# Tuning a minibinder against the GTE10 bromodomain

Our target is the bromodomain of transcription factor GTE10 from *Arabidopsis thaliana*.

Target sequence: YTVASVMKECETLLNRLWSHKSGWPFRTPVDPVMLNIPDYFNVIKHPMDLGTIRSRLCKGEYSSPLDFAADVRLTFSNSIAYNPPGNQFHTMAQGISKYFESGWKSI

Starting binder: MTKAEKKALAFLKELLKIARDTMADPFDDENDTALKAVLAAVDRVLKRYPGVPELDTVAGKTQNKVKTFLARMNQ

Predicted starting complex, target first:
């Protein structure tokens, strides 16, 4: 039972988030120009995405599993904050967030 | 096309792949939300880059397939 073994479990959970049917909007950084949402960085001060998290995890940049979980939660909370209730991305973020929290309990 | 338009084209092609993979599992109860999100993303790209034939072609294919699939599910 080591930090390395817990971080491996985090990687497994991250891979499941990546392939989750509601996961695709969160795989790469939000591109406000391409998506025509120029106010995005006015609302979201700390962007995060699963691709950045994967990079950090692979480079050993998380000193604690709690730091990993914080970035995953930030990823989904940003979408919930930016998109109004009833928006598909808001709904998807809520659903995949519940999926993450269920898997996180096992870690 | 510009570099930005080529990047948008690559994104639209990825959305088409996501849509096809999602529609291949017709018994998943989350398909409706995921496919509507694909349509929303396509609409945003077309709004940003209007009148680009290469984008219109891939987007139209994606929209037609997804809308046809969703209409069948609502019958």
């Amino acid at each position: 039972y080591t930090v390395a073994s817990v971080m491996k479990e985090c990687e497994t959970l991250l891979n499941r988030l990546w392939s989750h049917k509601s996961g695709w909007p969160f795989r790469t950084p939000v591109d406000p120009v391409m998506l025509n949402i120029p106010d995005y960085f006015n609302v979201i001060k700390h962007p995060m995405d699963l691709g950045t998290i994967r990079s950090r995890l692979c480079k050993g940049e998380y000193s604690s599993p709690l730091d990993f979980a914080a970035d995953v939660r930030l990823t989904f909370s940003n979408s919930i904050a930016y998109n109004p209730p009833g928006n598909q991305f808001h709904t998807m973020a809520q659903g995949i967030s519940k999926y993450f929290e269920s898997g996180w309990k096992s870690i | 096309m510009t570099k930005a338009e080529k990047k948008a084209l690559a994104f639209l092609k990825e959305l088409l792949k996501i849509a096809r993979d999602t529609m291949a599992d017709p018994f998943d109860d989350e398909n409706d939300t995921a496919l509507k999100a694909v349509l929303a993303a396509v609409d945003r790209v077309l709004k940003r880059y209007p009148g680009v034939p290469e984008l219109d072609t891939v987007a139209g294919k994606t929209q037609n397939k997804v809308k046809t699939f969703l209409a069948r599910m609502n019958q």

The structures and binding effects we discuss are all computed, and would take experiments to confirm.

## Helix 2 and the target's aromatic patch

We begin with Thr22Asp/Ala37Gln. On the binder's helix 1, Thr22 grazes target Lys21, while Ala37 on helix 2 nestles against target Trp24, Phe89 and Met92. The pair ranks far worse, and the start remains our baseline. No reliable binding pose emerges. Glutamine may be too large for that hydrophobic patch, but we cannot separate the two substitutions.

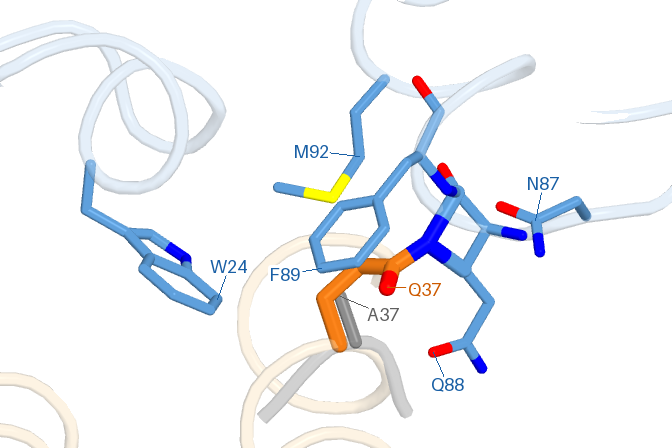
Ala37Gln near target Trp24, Phe89 and Met92, with the old side chain gray, the new one orange and target residues blue. The close-ups each come from a single predicted structure, whose polar contacts are dashed; the discussion ignores those that don't recur across predictions.

Round two is Ala40Ile/Ala41His, on helix 2. Both alanines just reach target Phe89, and Ala41 also brushes Trp24. Predicted binding is stronger, so this becomes the baseline. Ile40 rests against target Gln88 and Phe89, and His41 against Trp24, Leu35 and Phe89, although binder Ala37 loses Met92. Together, the larger side chains probably fill space that was empty.

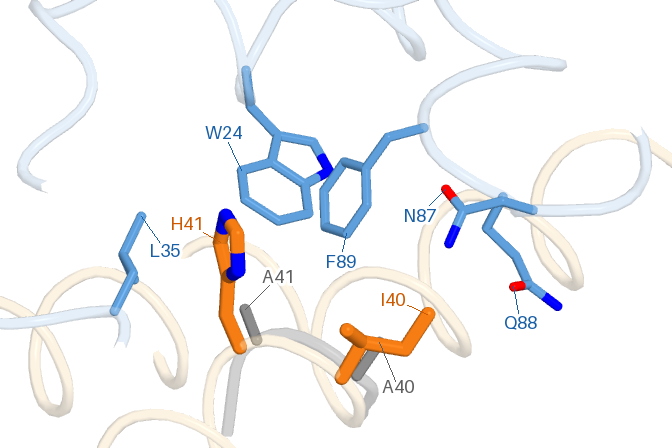
Ala40Ile/Ala41His beside target Trp24, Leu35, Gln88 and Phe89.

Next, Val38Glu replaces a helix 2 valine lying against target Trp24. It is a far poorer predicted binder. Glutamate still meets the ring, so the likely cost is chemical: a carboxylate gives up water to sit on a largely nonpolar surface.

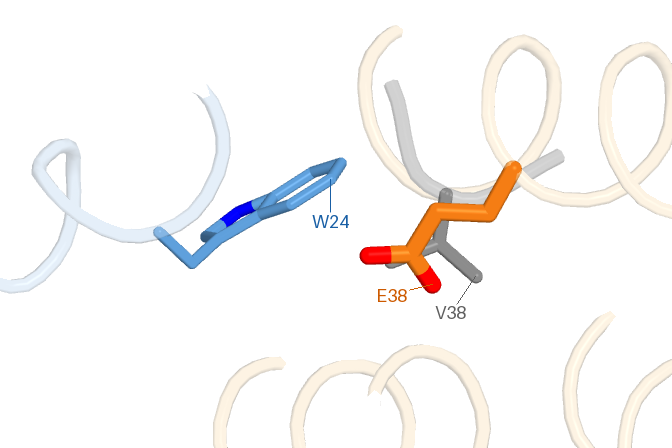
Val38Glu next to target Trp24.

What about Ala37Leu, where the alanine currently touches target Trp24 and Phe89? This ranks far worse, with no dependable pose. Leucine's chemistry should suit aromatic neighbors, which points to size as the trouble.

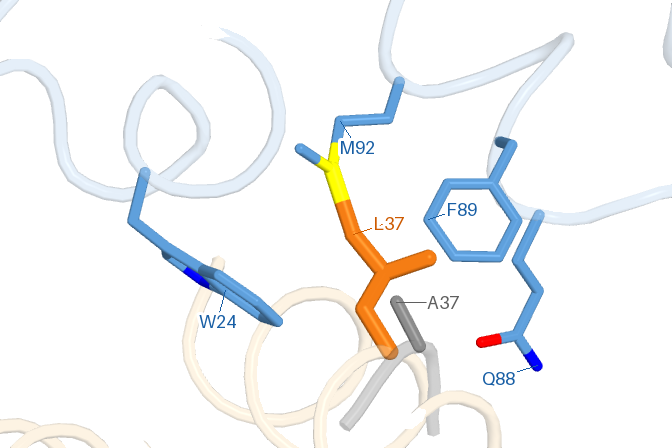
Ala37Leu among target Trp24, Gln88, Phe89 and Met92.

## Around target Lys21 and along the helices

Round five tries Asn31Val, early in helix 2, where asparagine has no lasting target contact. The variant ranks better, and we carry it forward. Valine leans on target Lys21, plausibly using the lysine's hydrocarbon stem. Binder Thr22 also settles against Lys21 and Ala37 regains target Met92, while binder Asp28 loses its salt bridge to the lysine.

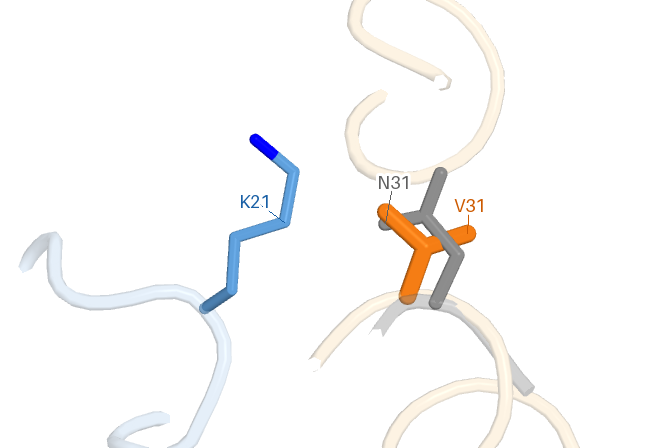
Asn31Val beside target Lys21.

Now take Ala8Ile/Ile40Tyr. Ala8 on helix 1 touches target Met34, and Ile40 sits against target Gln88 and Phe89. Predicted binding is much weaker, and the binder cannot be placed with confidence. Both substitutions add bulk at existing contacts, so either could crowd the interface.

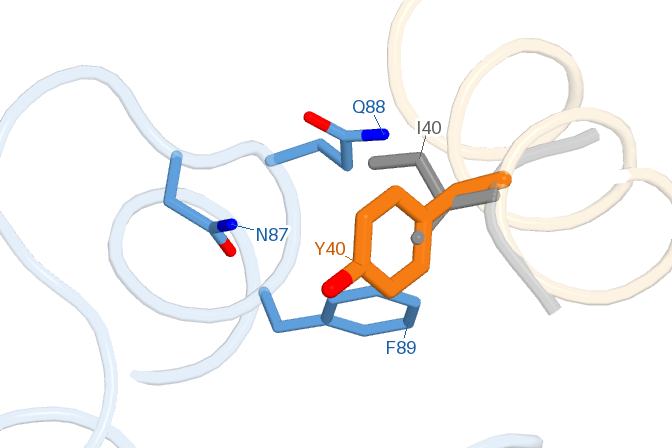
Ile40Tyr near target Asn87, Gln88 and Phe89.

Asn64Ser takes us to helix 3, at a residue with no persistent target partner. The ranking hardly moves, and we keep asparagine. Serine finds no partner either, as we might expect away from the interface.

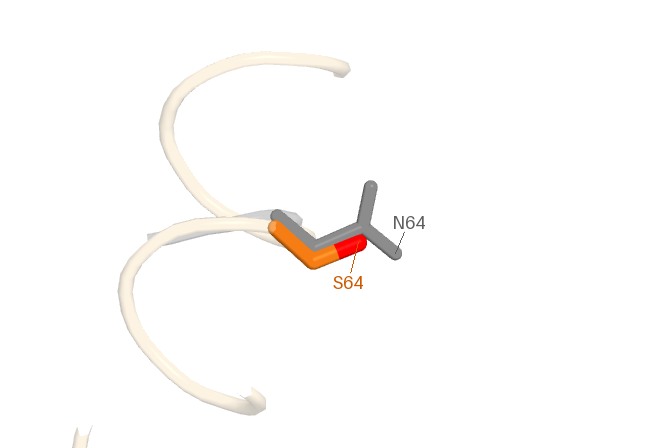
Asn64Ser, with no target residue close enough to draw.

Round eight combines Glu30His/Lys36Tyr on helix 2. Glu30 skims target His20, Lys21 and Ser22, and Lys36 lies against target Gln88. The result is a poorer predicted binder. Tyrosine keeps Gln88, and histidine only grazes Lys21. Elsewhere, binder Val31 and Ala37 lose target Lys21 and Met92 respectively, suggesting a shift in fit that either substitution could cause.

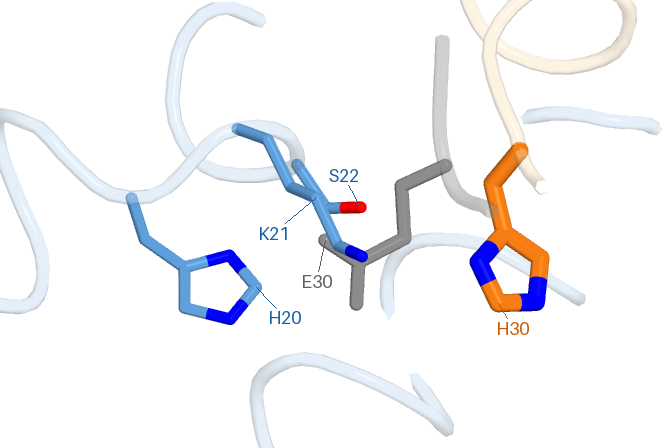
Glu30His alongside target His20, Lys21 and Ser22.

Then comes Phe11Leu/Lys47Leu. Phe11 on helix 1 spans target Met34 and Leu35, while Lys47 on helix 2 scarcely reaches target Asn36. The pair is predicted to weaken binding greatly. Leu11 keeps Met34 but loses Leu35, and Leu47 remains marginal. Losing the broad aromatic ring is a plausible cause, though it is not tested alone.

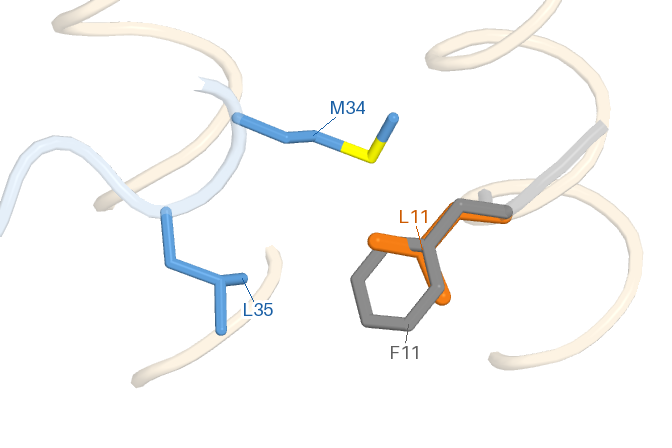
Phe11Leu facing target Met34 and Leu35.

With Ala37Gly, we remove the methyl group that touches target Trp24, Phe89 and Met92. This ranks worse. Glycine makes only faint contact with Trp24, Gln88 and Phe89. The methyl probably supplies useful packing, and glycine may also loosen the helix.

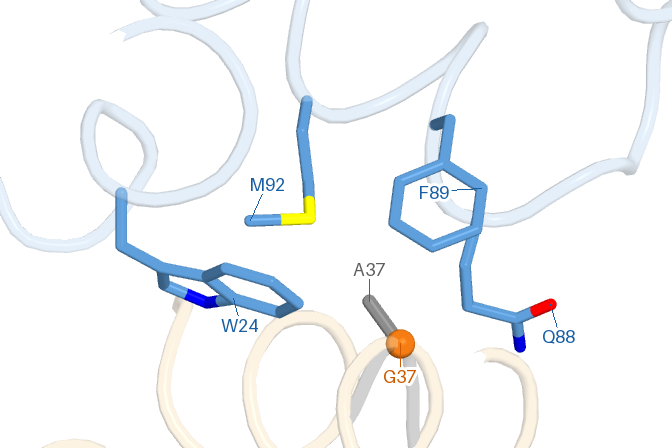
Ala37Gly near target Trp24, Gln88, Phe89 and Met92.

Round eleven, Glu30Ile, changes the glutamate at the fringe of target His20, Lys21 and Ser22. Predicted binding is about the same, so glutamate stays. Isoleucine rests on Lys21 while binder Ala37 loses target Met92, and the gain and loss may offset each other.

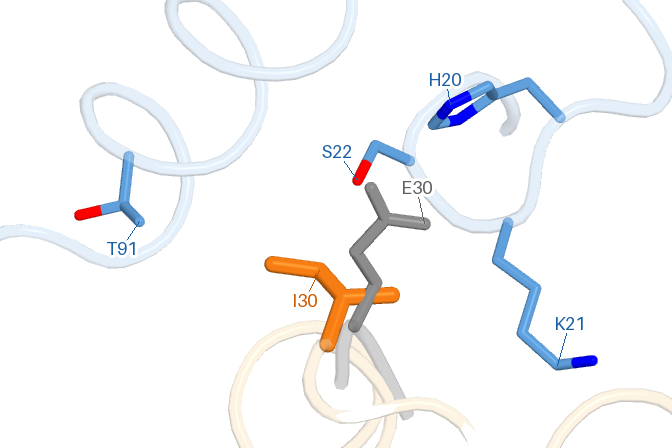
Glu30Ile with target His20, Lys21, Ser22 and Thr91.

In the loop between helices 1 and 2, Asp25Leu replaces an aspartate that forms a salt bridge with target Lys21. We get a better predicted binder and a new baseline. Leucine lies against the lysine, and binder Asp28 and Glu30 now form salt bridges to it. Binder Thr22 and Val31 ease away from Lys21, and Ala37 from Met92. The advantage may come from a division of labor, with leucine covering the lysine's stem and nearby acids pairing with its charge.

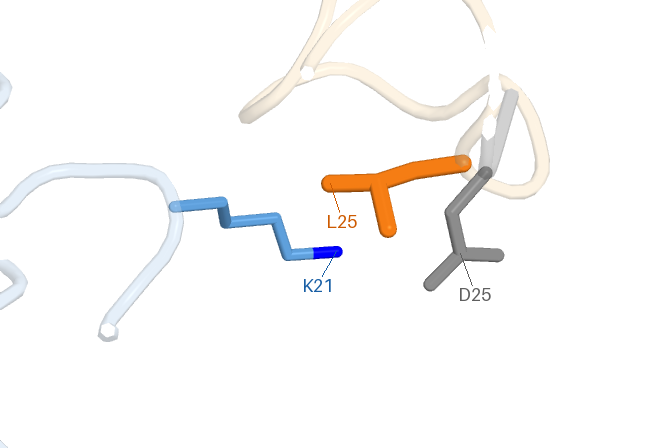
Asp25Leu next to target Lys21.

## The target's Met34 edge, aromatic patch and Lys21

Round thirteen is Leu25Asp/Arg48Trp. Leu25 touches target Lys21. Arg48, at the end of helix 2, hydrogen-bonds to the backbone of target Val33 and lies along Val33, Met34 and Asn36. The combination ranks far worse. Asp25 recovers its salt bridge as Glu30 loses its own, and tryptophan gives up the hydrogen bond and Met34. Undoing the previous round probably explains part of the drop, and tryptophan's bulk may add to it.

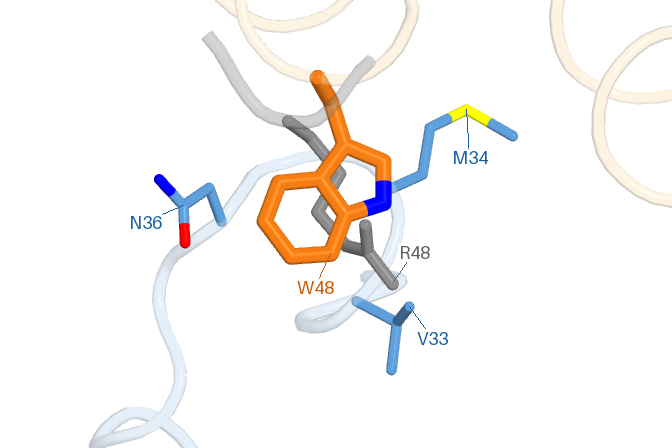
Arg48Trp beside target Val33, Met34 and Asn36.

Ala37Tyr puts a ring where the alanine meets target Trp24 and Phe89. Predicted binding is far weaker, with no trustworthy pose. Aromatic rings can stack favorably, but there seems to be no room here.

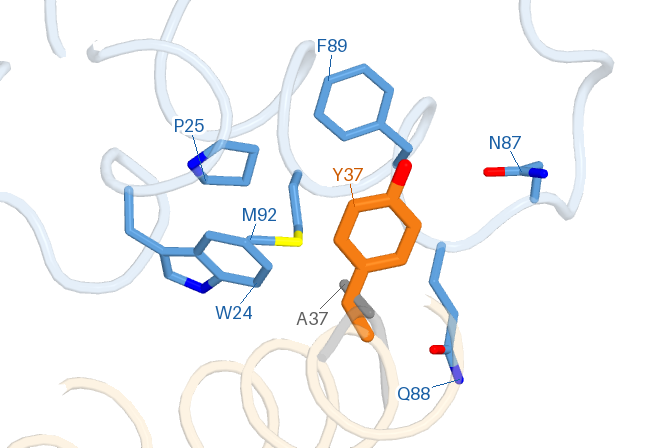
Ala37Tyr among target Trp24, Pro25, Phe89 and Met92.

Now consider Val31His, at a valine that only brushes target Lys21 in this baseline. The substitution is predicted to weaken binding. Histidine makes fuller contact with the lysine, yet binder Ala34 loses a backbone hydrogen bond with target Trp24. Accommodating the ring may disturb the neighboring turn of helix.

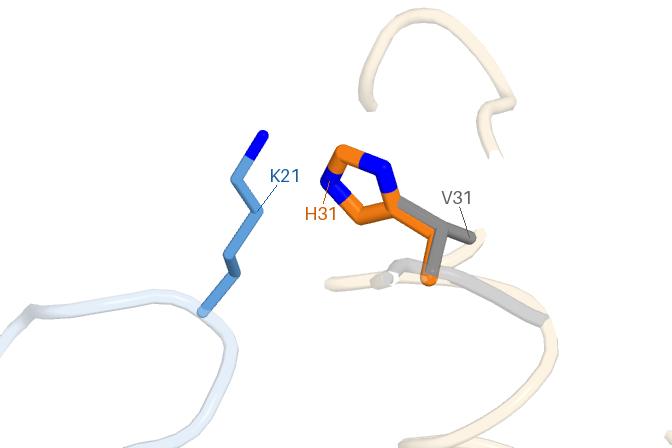
Val31His beside target Lys21.

Round sixteen tries Ala37Arg, at the alanine facing target Trp24 and Phe89. It ranks far worse and yields no convincing pose. A long, charged side chain presumably cannot fit this tight, nonpolar spot.

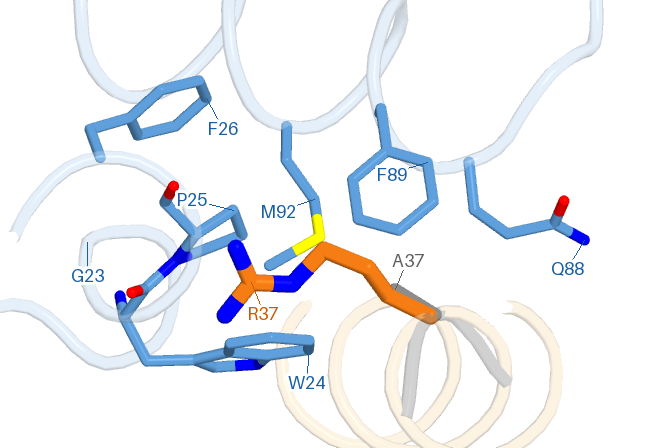
Ala37Arg laid onto the earlier design's pose, near target Trp24, Phe26, Phe89 and Met92.

Arg48Met changes the residue that touches target Val33, Met34 and Asn36 and hydrogen-bonds to the Val33 backbone. Predicted binding is essentially unchanged, and arginine stays. Methionine retains only Asn36, so the contacts do not explain why it is tolerated.

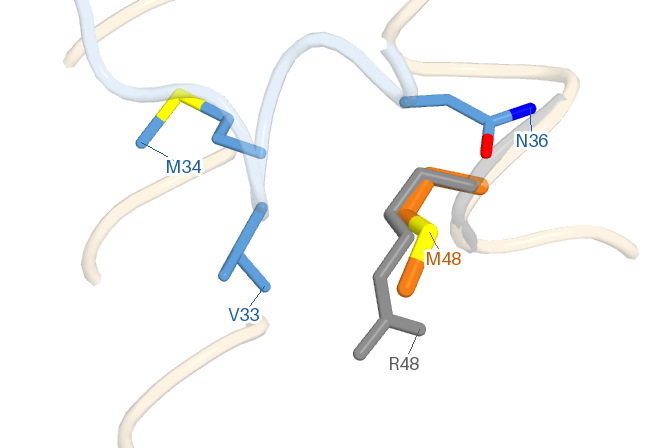
Arg48Met near target Val33, Met34 and Asn36.

In Lys7Asn/Val45Phe, the helix 1 lysine starts with a salt bridge to target Asp31, and the helix 2 valine lightly touches target Met34 and Leu35. This is a much poorer predicted binder. Phe45 presses against both residues, but Asn7 loses the salt bridge and binder Ala8 loses Met34. The missing charge, crowding by the ring, or both could be responsible.

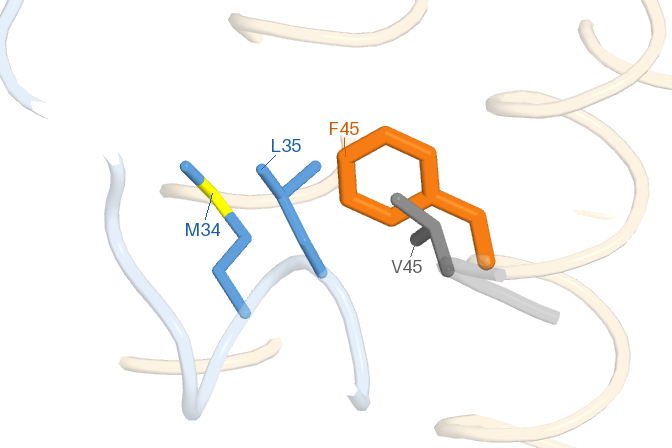
Val45Phe facing target Met34 and Leu35.

## The interface as a whole

The best design carries Asp25Leu/Asn31Val/Ala40Ile/Ala41His. It ranks far better than the start, and its interface is predicted with confidence.

Final binder: MTKAEKKALAFLKELLKIARDTMALPFDDEVDTALKAVLIHVDRVLKRYPGVPELDTVAGKTQNKVKTFLARMNQ

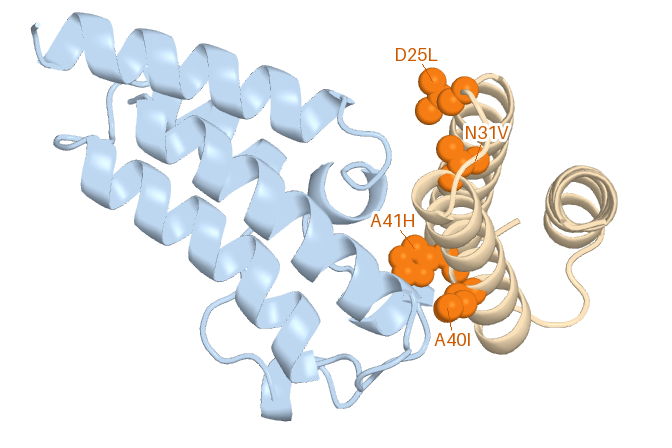
The final complex, with the target pale blue, the binder pale orange and side chains that differ from the start as orange spheres.

So what does this target want? At target Trp24 and Phe89, the predictions favor close, mostly nonpolar packing. Binder Leu15, Ile18 and Val38 meet the tryptophan, Ala34 adds a backbone hydrogen bond, and Ile40 and His41, favored as a pair, extend the contact. Position 37 prefers alanine: glycine ranks worse, and every larger residue tried alone ranks far worse.

Around target Lys21, the predictions favor hydrophobic side chains at binder positions 25 and 31, with Asp28 and Glu30 nearby to meet the charge, although isoleucine was tolerated at 30 before Leu25 arrived. At the Met34 edge, the preferred design keeps binder Phe11 across target Met34 and Leu35, a small Ala8, and Lys7 paired with target Asp31. The evidence for those three comes only from paired substitutions. Binder position 48 accepts arginine or methionine.

The predictions argue against bulk at 37, a negative charge at 38 and histidine at 31. They also show that a side chain can gain a contact while the design ranks worse, so we should always check what its neighbors lose.